Shaping a minibinder against the cupin protein WbuC

The starting design is a small protein of five helices, modelled against a bacterial WbuC cupin domain-containing protein. It rests on two parts of the target: the helical stretch at the start of the chain, and a patch of strands and loops further along. Effects on binding are computed, as are the structures, and may be mistaken.

Target sequence: MPDRLPGMLLCARPSLRLTMESHMKKLDVARLASLADEAAHSPRLRMNHNLHQELADPIQRLAIAMEPGTYIRPHRHLQTWELLTSLQGRFVVLNFDDEGTVIARAVLGEETSVLETPVASWHAVLSLDPGAVIFEVKHGPYAPFREEDFAPWSPAVDDVAGQQALMAWYRHAEVGQRWPGR

Starting binder: SLARFMKMSRKEKLKRIKAHIAYQMYESDGSKKDEKELWKAAKKLTDEQLDILYELLTNMNAIQFAKFIKELKA

Co-folded model of the target and the binder:
């Protein structure tokens, strides 16, 4: 791997361009369709389209295409709220307390147009429709998840059966309930 | 932006590259082993090569990045 990188950079050498940041950025119908198609063919069944130019940007704002099979592990962002709206399709959004009890539920793209999860709140998202796209705004800069940012009761990345069970439960979970598979 | 990146010190360029490698590995469901190996290779690059890598990392989606890693390992 390491020995091939310089040669691959030479072969892939793009025309280095200085991009003006003054242009209106748009997510039009064609881009939403292609983003949804990219997500459907990706290993994680999700695909981001970032409007922020850099991971260091103090305001992260992005579209995320997700399939109904996309696993969003219950997680928190200790440094930011998270504002969510649907651009197309429907999403269940759940908030949990520290013990994994559902304390709030909403369906974006149905009864709820926009919602905001509180700073440090445990939450999860489930796409209800193929080709759905959610839009997200939060404080940056980008920070990779640490293990403590995931709910300890939730299935890990290698627990495929647990993930499927949790997602099936997300669809119908109501305030006051806890996932029985814990 | 690329223009801003190109004016950074080597230390700052490497900090940004490390963050972008971590981002792309997460988005592509890449392995921690591949993340470490790409970072190790990136640290040996010249500043000009880091500029090219930054442009690639900021313009690839997760599918393209996974293909890039596969070709790097070939």
């Amino acid at each position: 791997m390491p020995d091939r990188l310089p040669g691959m950079l030479l072969c892939a050498r793009p025309s280095l361009r200085l991009t003006m940041e003054s242009h209106m950025k748009k997510l039009d119908v064609a881009r939403l369709a292609s983003l949804a198609d990219e997500a459907a063919h990706s290993p994680r069944l999700r695909m981001n389209h970032n409007l922020h130019q850099e991971l260091a940007d103090p305001i992260q704002r992005l579209a995320i295409a997700m399939e109904p099979g996309t696993y969003i592990r219950p997680h928190r962002h200790l440094q930011t709220w998270e504002l969510l709206t649907s651009l197309q399709g429907r999403f269940v959004v759940l908030n949990f307390d520290d013990e994994g009890t559902v304390i709030a539920r909403a369906v974006l793209g149905e009864e709820t147009s926009v919602l905001e999860t509180p700073v440090a709140s445990w939450h999860a998202v489930l796409s209800l429709d193929p080709g759905a796209v959610i839009f997200e705004v939060k404080h940056g800069p980008y920070a990779p998840f640490r293990e403590e940012d995931f709910a300890p009761w939730s299935p890990a990345v290698d627990d495929v059966a647990g993930q499927q069970a949790l997602m099936a439960w997300y669809r119908h979970a109501e305030v006051g309930q806890r996932w029985p598979g814990r | 932006s690329l223009a801003r990146f190109m004016k950074m010190s080597r230390k700052e360029k490497l900090k940004r590259i490390k963050a972008h490698i971590a981002y792309q590995m997460y988005e592509s469901d890449g392995s921690k082993k591949d993340e470490k190996e790409l970072w190790k290779a990136a640290k040996k690059l010249t500043d000009e090569q880091l500029d090219i890598l930054y442009e690639l990392l900021t313009n690839m989606n997760a599918i393209q990045f996974a293909k890039f890693i596969k070709e790097l390992k070939a």

The binder's second helix lies across the strands and loops, where its Tyr23, Tyr26 and Glu27 meet the target's Arg44, Arg46, Asn48 and Asn50. Its later helices gather around the target's Leu5, Met8 and Leu9, and also reach Met47. Each variant is made from the parent, the best design so far, and compared with it. Mutations always refer to the binder.

Ala3Glu/Glu48Asp/Ala62Leu/Ala74Asp is disfavored by the calculation. In the parent, Ala3 rests on the target's Leu18, Glu48 forms a salt bridge with Arg13, Ala62 sits against Met47, and Ala74 grazes Arg4. A shorter acid may struggle to reach Arg13, or leucine may crowd Met47, but the variant has no reliable placement and no single mutation can be blamed.

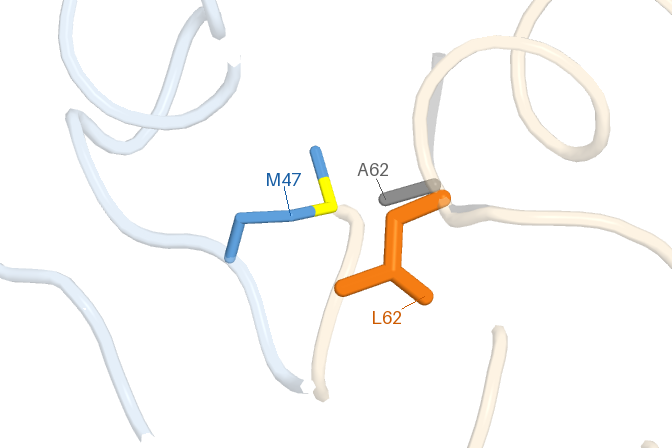
Ala62Leu beside Met47, with the old side chain in gray, the new one in orange and target residues in blue. Dashes in these pictures mark polar contacts in a single prediction; some don't hold up in repeat predictions, and the text doesn't count them.

Leu45Val makes no real difference to the calculation. The loop leucine touches the target's Leu5 and Leu9, while the shorter valine reaches only Leu5. The binder's Gln49 now settles against Leu9, which may make up for the loss.

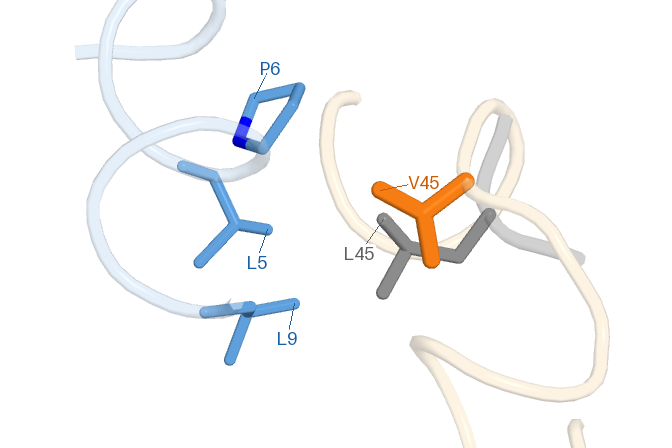
Leu45Val with the target's Leu5, Pro6 and Leu9.

The calculation strongly disfavors Glu27Gln. The glutamate, on the second helix, forms salt bridges with the target's Arg44 and Arg46 and a hydrogen bond with Asn48. Glutamine has nearly the same shape but no charge, and the model can no longer place the binder with confidence. This suggests that negative charge matters beside these arginines.

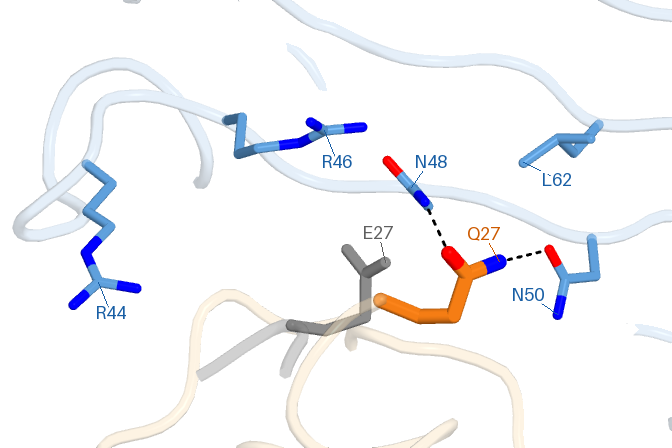
Glu27Gln near the target's Arg44, Arg46, Asn48 and Asn50.

Tyr23Val is heavily disfavored by the calculation. One turn from Glu27, this tyrosine hydrogen bonds to the target's Asn48 and Asn50 while lying against Leu55 and Tyr142. Valine has neither the hydroxyl nor the reach of the ring, which probably explains why no dependable complex emerges.

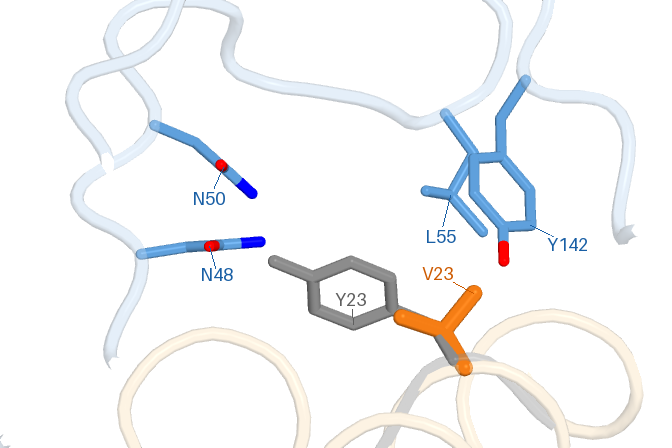
Tyr23Val among the target's Asn48, Asn50, Leu55 and Tyr142.

Arg16Leu/Leu53Ala/Glu71Lys/Leu72Phe is strongly disfavored, and its position on the target is uncertain. The mutations remove Arg16's salt bridge to the target's Glu54, shrink a side chain resting on Leu9, reverse a charge near Arg4, and put a ring where Leu72 nestles among Met1, Arg4, Leu5 and Met8. Any of these could contribute.

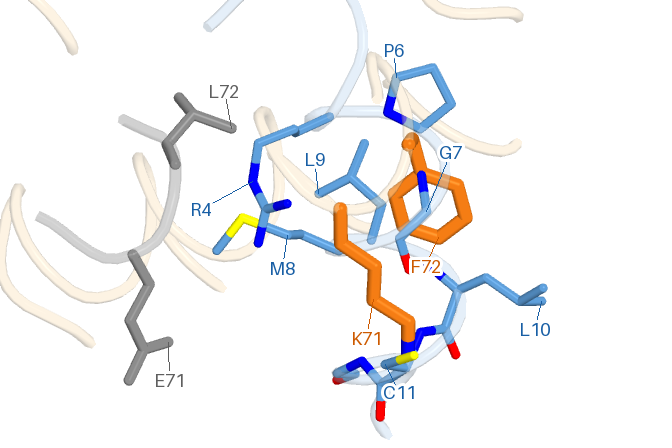
Leu72Phe and Glu71Lys, with the variant laid onto the earlier design's pose, near the target's Arg4, Met8 and Leu9.

Tyr26Trp/Leu53Met/Asn61Leu/Leu72Gly is disfavored by the calculation. Trp26 stays on the target's Arg44 but loses Phe145, and Leu61 gives up the hydrogen bond to Glu38. Met53 adds Leu5 to its contact with Leu9, while Gly72 trades the leucine's packing for a backbone hydrogen bond to Arg4. The whole binder shifts, separating its Tyr23 from Asn48 and its Glu27 from Arg46, so the cost may be spread across the interface.

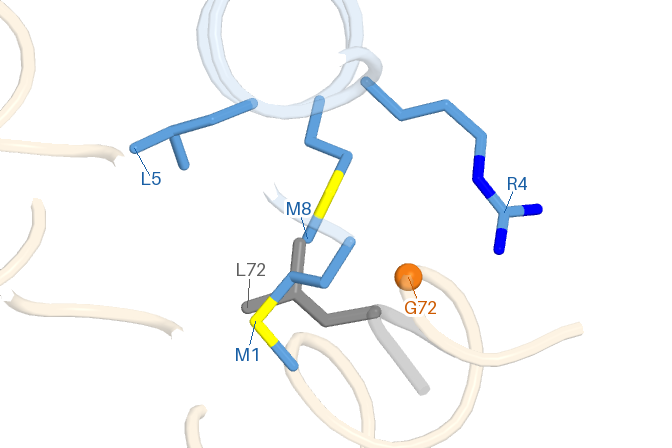
Leu72Gly beside the target's Met1, Arg4, Leu5 and Met8.

The calculation favors Glu55Asn, which becomes the new parent. On the fourth helix, the glutamate lay against the target's Pro14 and Leu16, whereas asparagine only brushes Leu16. The binder's Ile63 also loses touch with His41. Fewer contacts do not explain a gain, though removing a charge from beside nonpolar residues may help.

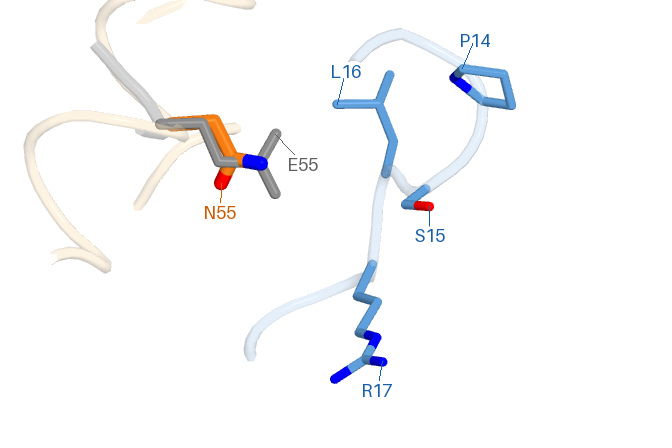
Glu55Asn along the target's Pro14, Ser15, Leu16 and Arg17.

Glu27Ile is disfavored by the calculation. In this parent the glutamate hydrogen bonds to the target's Asn48. Isoleucine cannot do so with its side chain, and instead makes a backbone hydrogen bond to Arg44, while the binder's Tyr26 loses a hydrogen bond to that arginine. Both replacements for Glu27 remove an acid from a positively charged area, though the contacts do not show why isoleucine costs less than glutamine did.

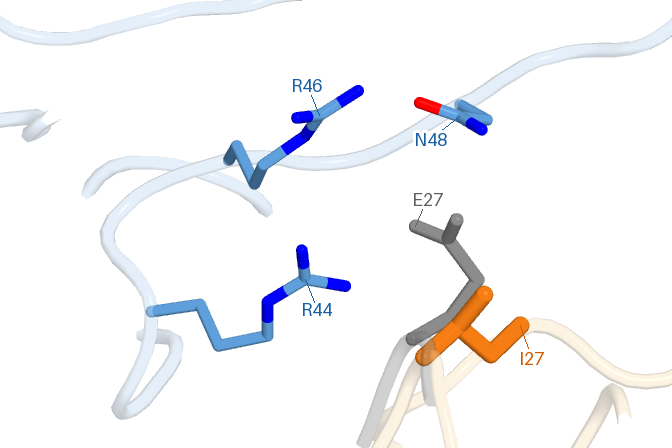
Glu27Ile facing the target's Arg44, Arg46 and Asn48.

Asp29Tyr/Glu37Ser/Leu38Tyr/Ile63Val is sharply disfavored. In the parent, Asp29 lies on the target's Arg44, Glu37 skims Met1 and Pro2, Leu38 meets Leu5, and Ile63 meets Met47. The new tyrosines may be too bulky for their places, but without a trustworthy model of the complex their effects cannot be told from those of the smaller replacements.

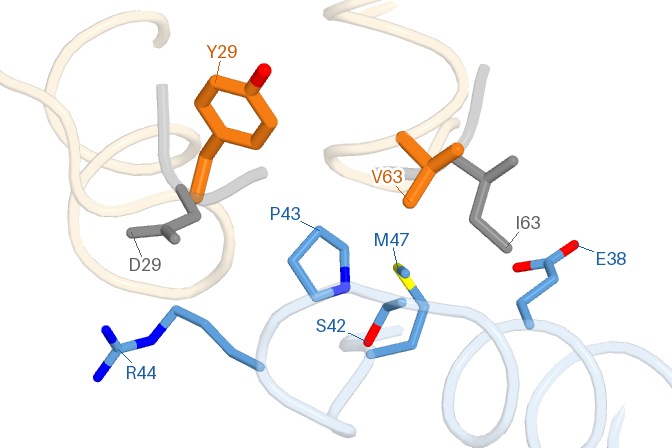
Asp29Tyr and Ile63Val near the target's Glu38, Arg44 and Met47.

With Ile63Leu, the calculation is essentially unmoved. Isoleucine on the fifth helix presses against the target's Met47, while leucine touches Met47 and Pro43 only lightly. Elsewhere, the binder's Tyr26 loosens its hold on Arg44 and Glu27 gains a backbone hydrogen bond there. A similar nonpolar side chain seems acceptable, and the parent keeps isoleucine.

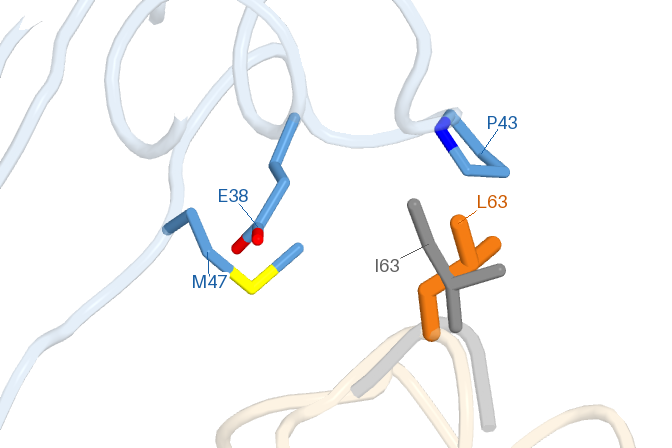
Ile63Leu with the target's Glu38, Pro43 and Met47.

The calculation weighs heavily against Tyr26Arg/Leu38Tyr/Phe68Tyr/Glu71Ile. Tyr26 had hydrogen bonded to the target's Arg44 and rested on both it and Phe145, so an arginine here might be repelled. The other mutations alter the binder's contacts with Leu5 and Met8. No convincing arrangement results, and although Leu38Tyr also appeared in an earlier disfavored set, it has not been tested alone.

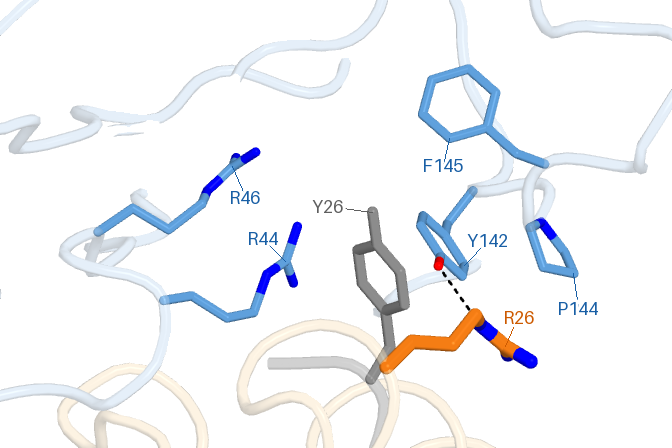
Tyr26Arg near the target's Arg44, Arg46 and Phe145.

Ala19Leu is favored by the calculation and is carried forward. Alanine on the second helix scarcely reaches the target's Leu55, but leucine fits against Leu55, Tyr142 and Pro144. It appears to fill a nonpolar hollow beside the binder's Tyr23, and that seems to outweigh the packing and hydrogen bond that Tyr26 loses at Arg44.

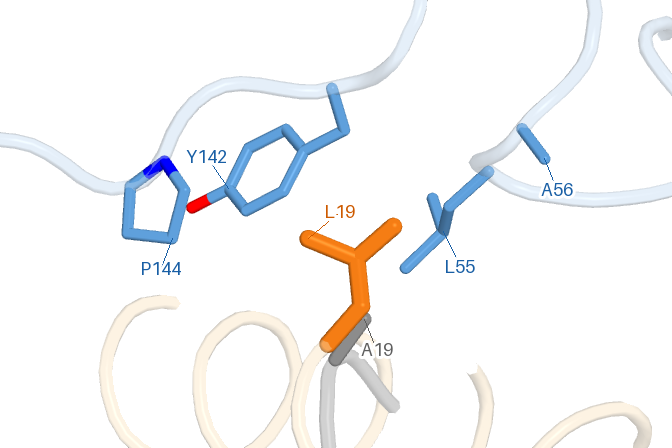
Ala19Leu among the target's Leu55, Ala56, Tyr142 and Pro144.

Met25Ile/Asp29Gly/Ile52Val/Ala62Ser is favored, and the whole set passes into the parent. Position 25 has no lasting target contact either way. Gly29 largely withdraws from the target's Arg44, Val52 keeps Leu9 but leaves Ala12 and Arg13, and Ser62 lightly touches Ser42, Pro43, Arg46 and Met47. Meanwhile, the binder's Tyr26 regains its hold on Arg44 and Ile63 meets Glu38. The benefit may come from these neighbors settling in, but it cannot be assigned to any one mutation.

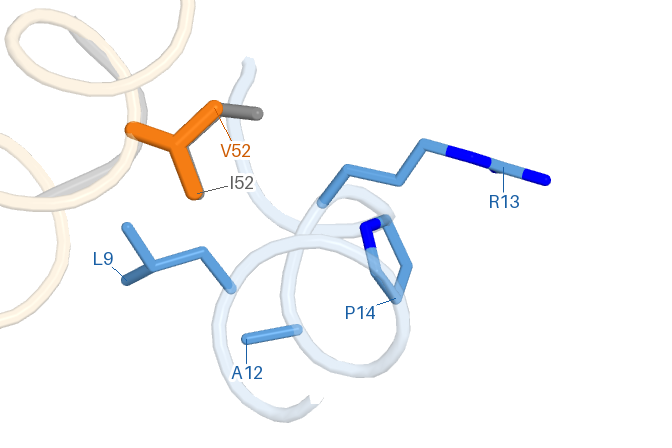
Ile52Val beside the target's Leu9, Ala12, Arg13 and Pro14.

The calculation disfavors Ile63His. Isoleucine now sits against the target's Glu38, Ser42 and Met47, whereas histidine makes only glancing contact with the stretch from His41 to Pro43 and with Met47. Tyr26 again loosens from Arg44. Since leucine also made light contact without a penalty, histidine's polarity or flat shape is a likelier cause than looseness alone.

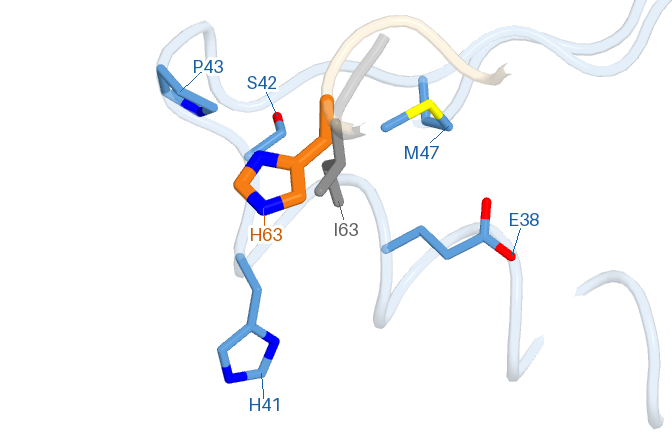
Ile63His near the target's Glu38, His41, Ser42, Pro43 and Met47.

Leu72Tyr is neither favored nor disfavored, so leucine stays. Tyrosine keeps the contacts with the target's Leu5 and Met8 but drops Met1 and Arg4, and the binder's third helix loses contacts with Met1 and Pro2. Covering Leu5 and Met8 may therefore matter more than holding the very tip of the target chain.

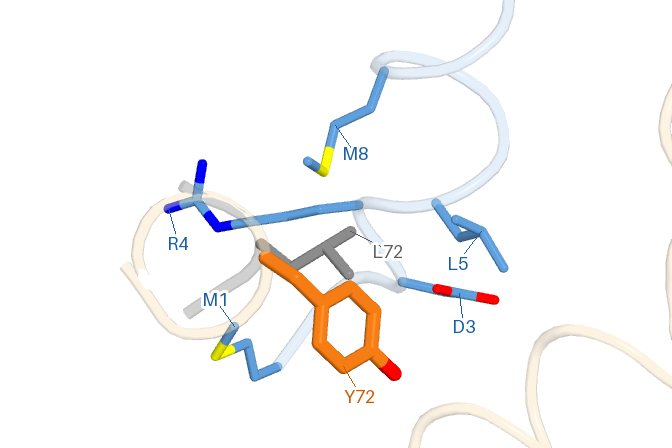
Leu72Tyr against the target's Met1, Arg4, Leu5 and Met8.

Leu19Lys is strongly disfavored by the calculation. Where leucine fitted against the target's Leu55, Tyr142 and Pro144, lysine merely grazes Leu55. The binder moves, and despite some new backbone hydrogen bonds, its Arg16 loses the salt bridge to Glu54 and its Tyr23 loses the hydrogen bond to Asn48. Together with the gain from alanine to leucine, this points to a site that prefers nonpolar bulk and takes a charge poorly.

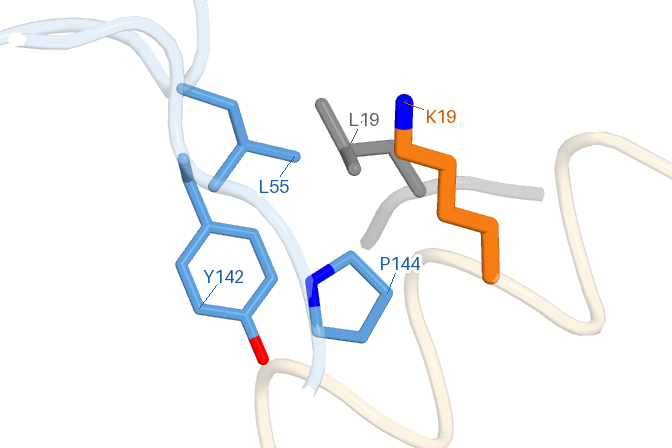
Leu19Lys facing the target's Leu55, Tyr142 and Pro144.

The best design overall carries Ala19Leu/Met25Ile/Asp29Gly/Ile52Val/Glu55Asn/Ala62Ser. The calculation greatly favors it over the start and places it on the target with confidence.

Final binder: SLARFMKMSRKEKLKRIKLHIAYQIYESGGSKKDEKELWKAAKKLTDEQLDVLYNLLTNMNSIQFAKFIKELKA

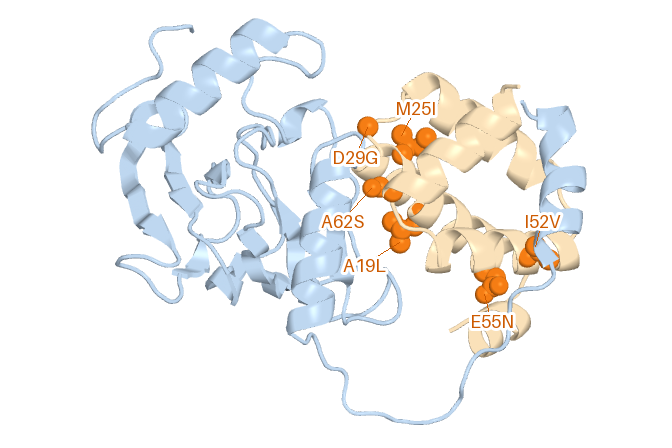
The final complex, with the target in pale blue, the binder in pale orange and the side chains that differ from the start as orange spheres.

For this target, the predictions favor a second helix that combines nonpolar packing with well-placed polar groups. The clearest preferences are leucine at binder position 19, against the target's Leu55, Tyr142 and Pro144; tyrosine at 23, reaching Asn48 and Asn50; and glutamate at 27, near Arg46 and Asn48. The binder's Arg16 and Tyr26 flank these, meeting Glu54 and the Arg44 and Phe145 pair respectively, though neither was changed alone.

Elsewhere, the modelled interface rests on the binder's nonpolar Leu38, Leu45, Val52, Leu53, Phe68 and Leu72, which cover the target's Leu5, Met8 and Leu9, with some latitude at positions 45 and 72. The calculation prefers isoleucine or leucine at 63, beside the target's Met47, and asparagine over glutamate at 55. It argues against lysine at 19, a small side chain like valine at 23, loss of the acid at 27 and histidine at 63.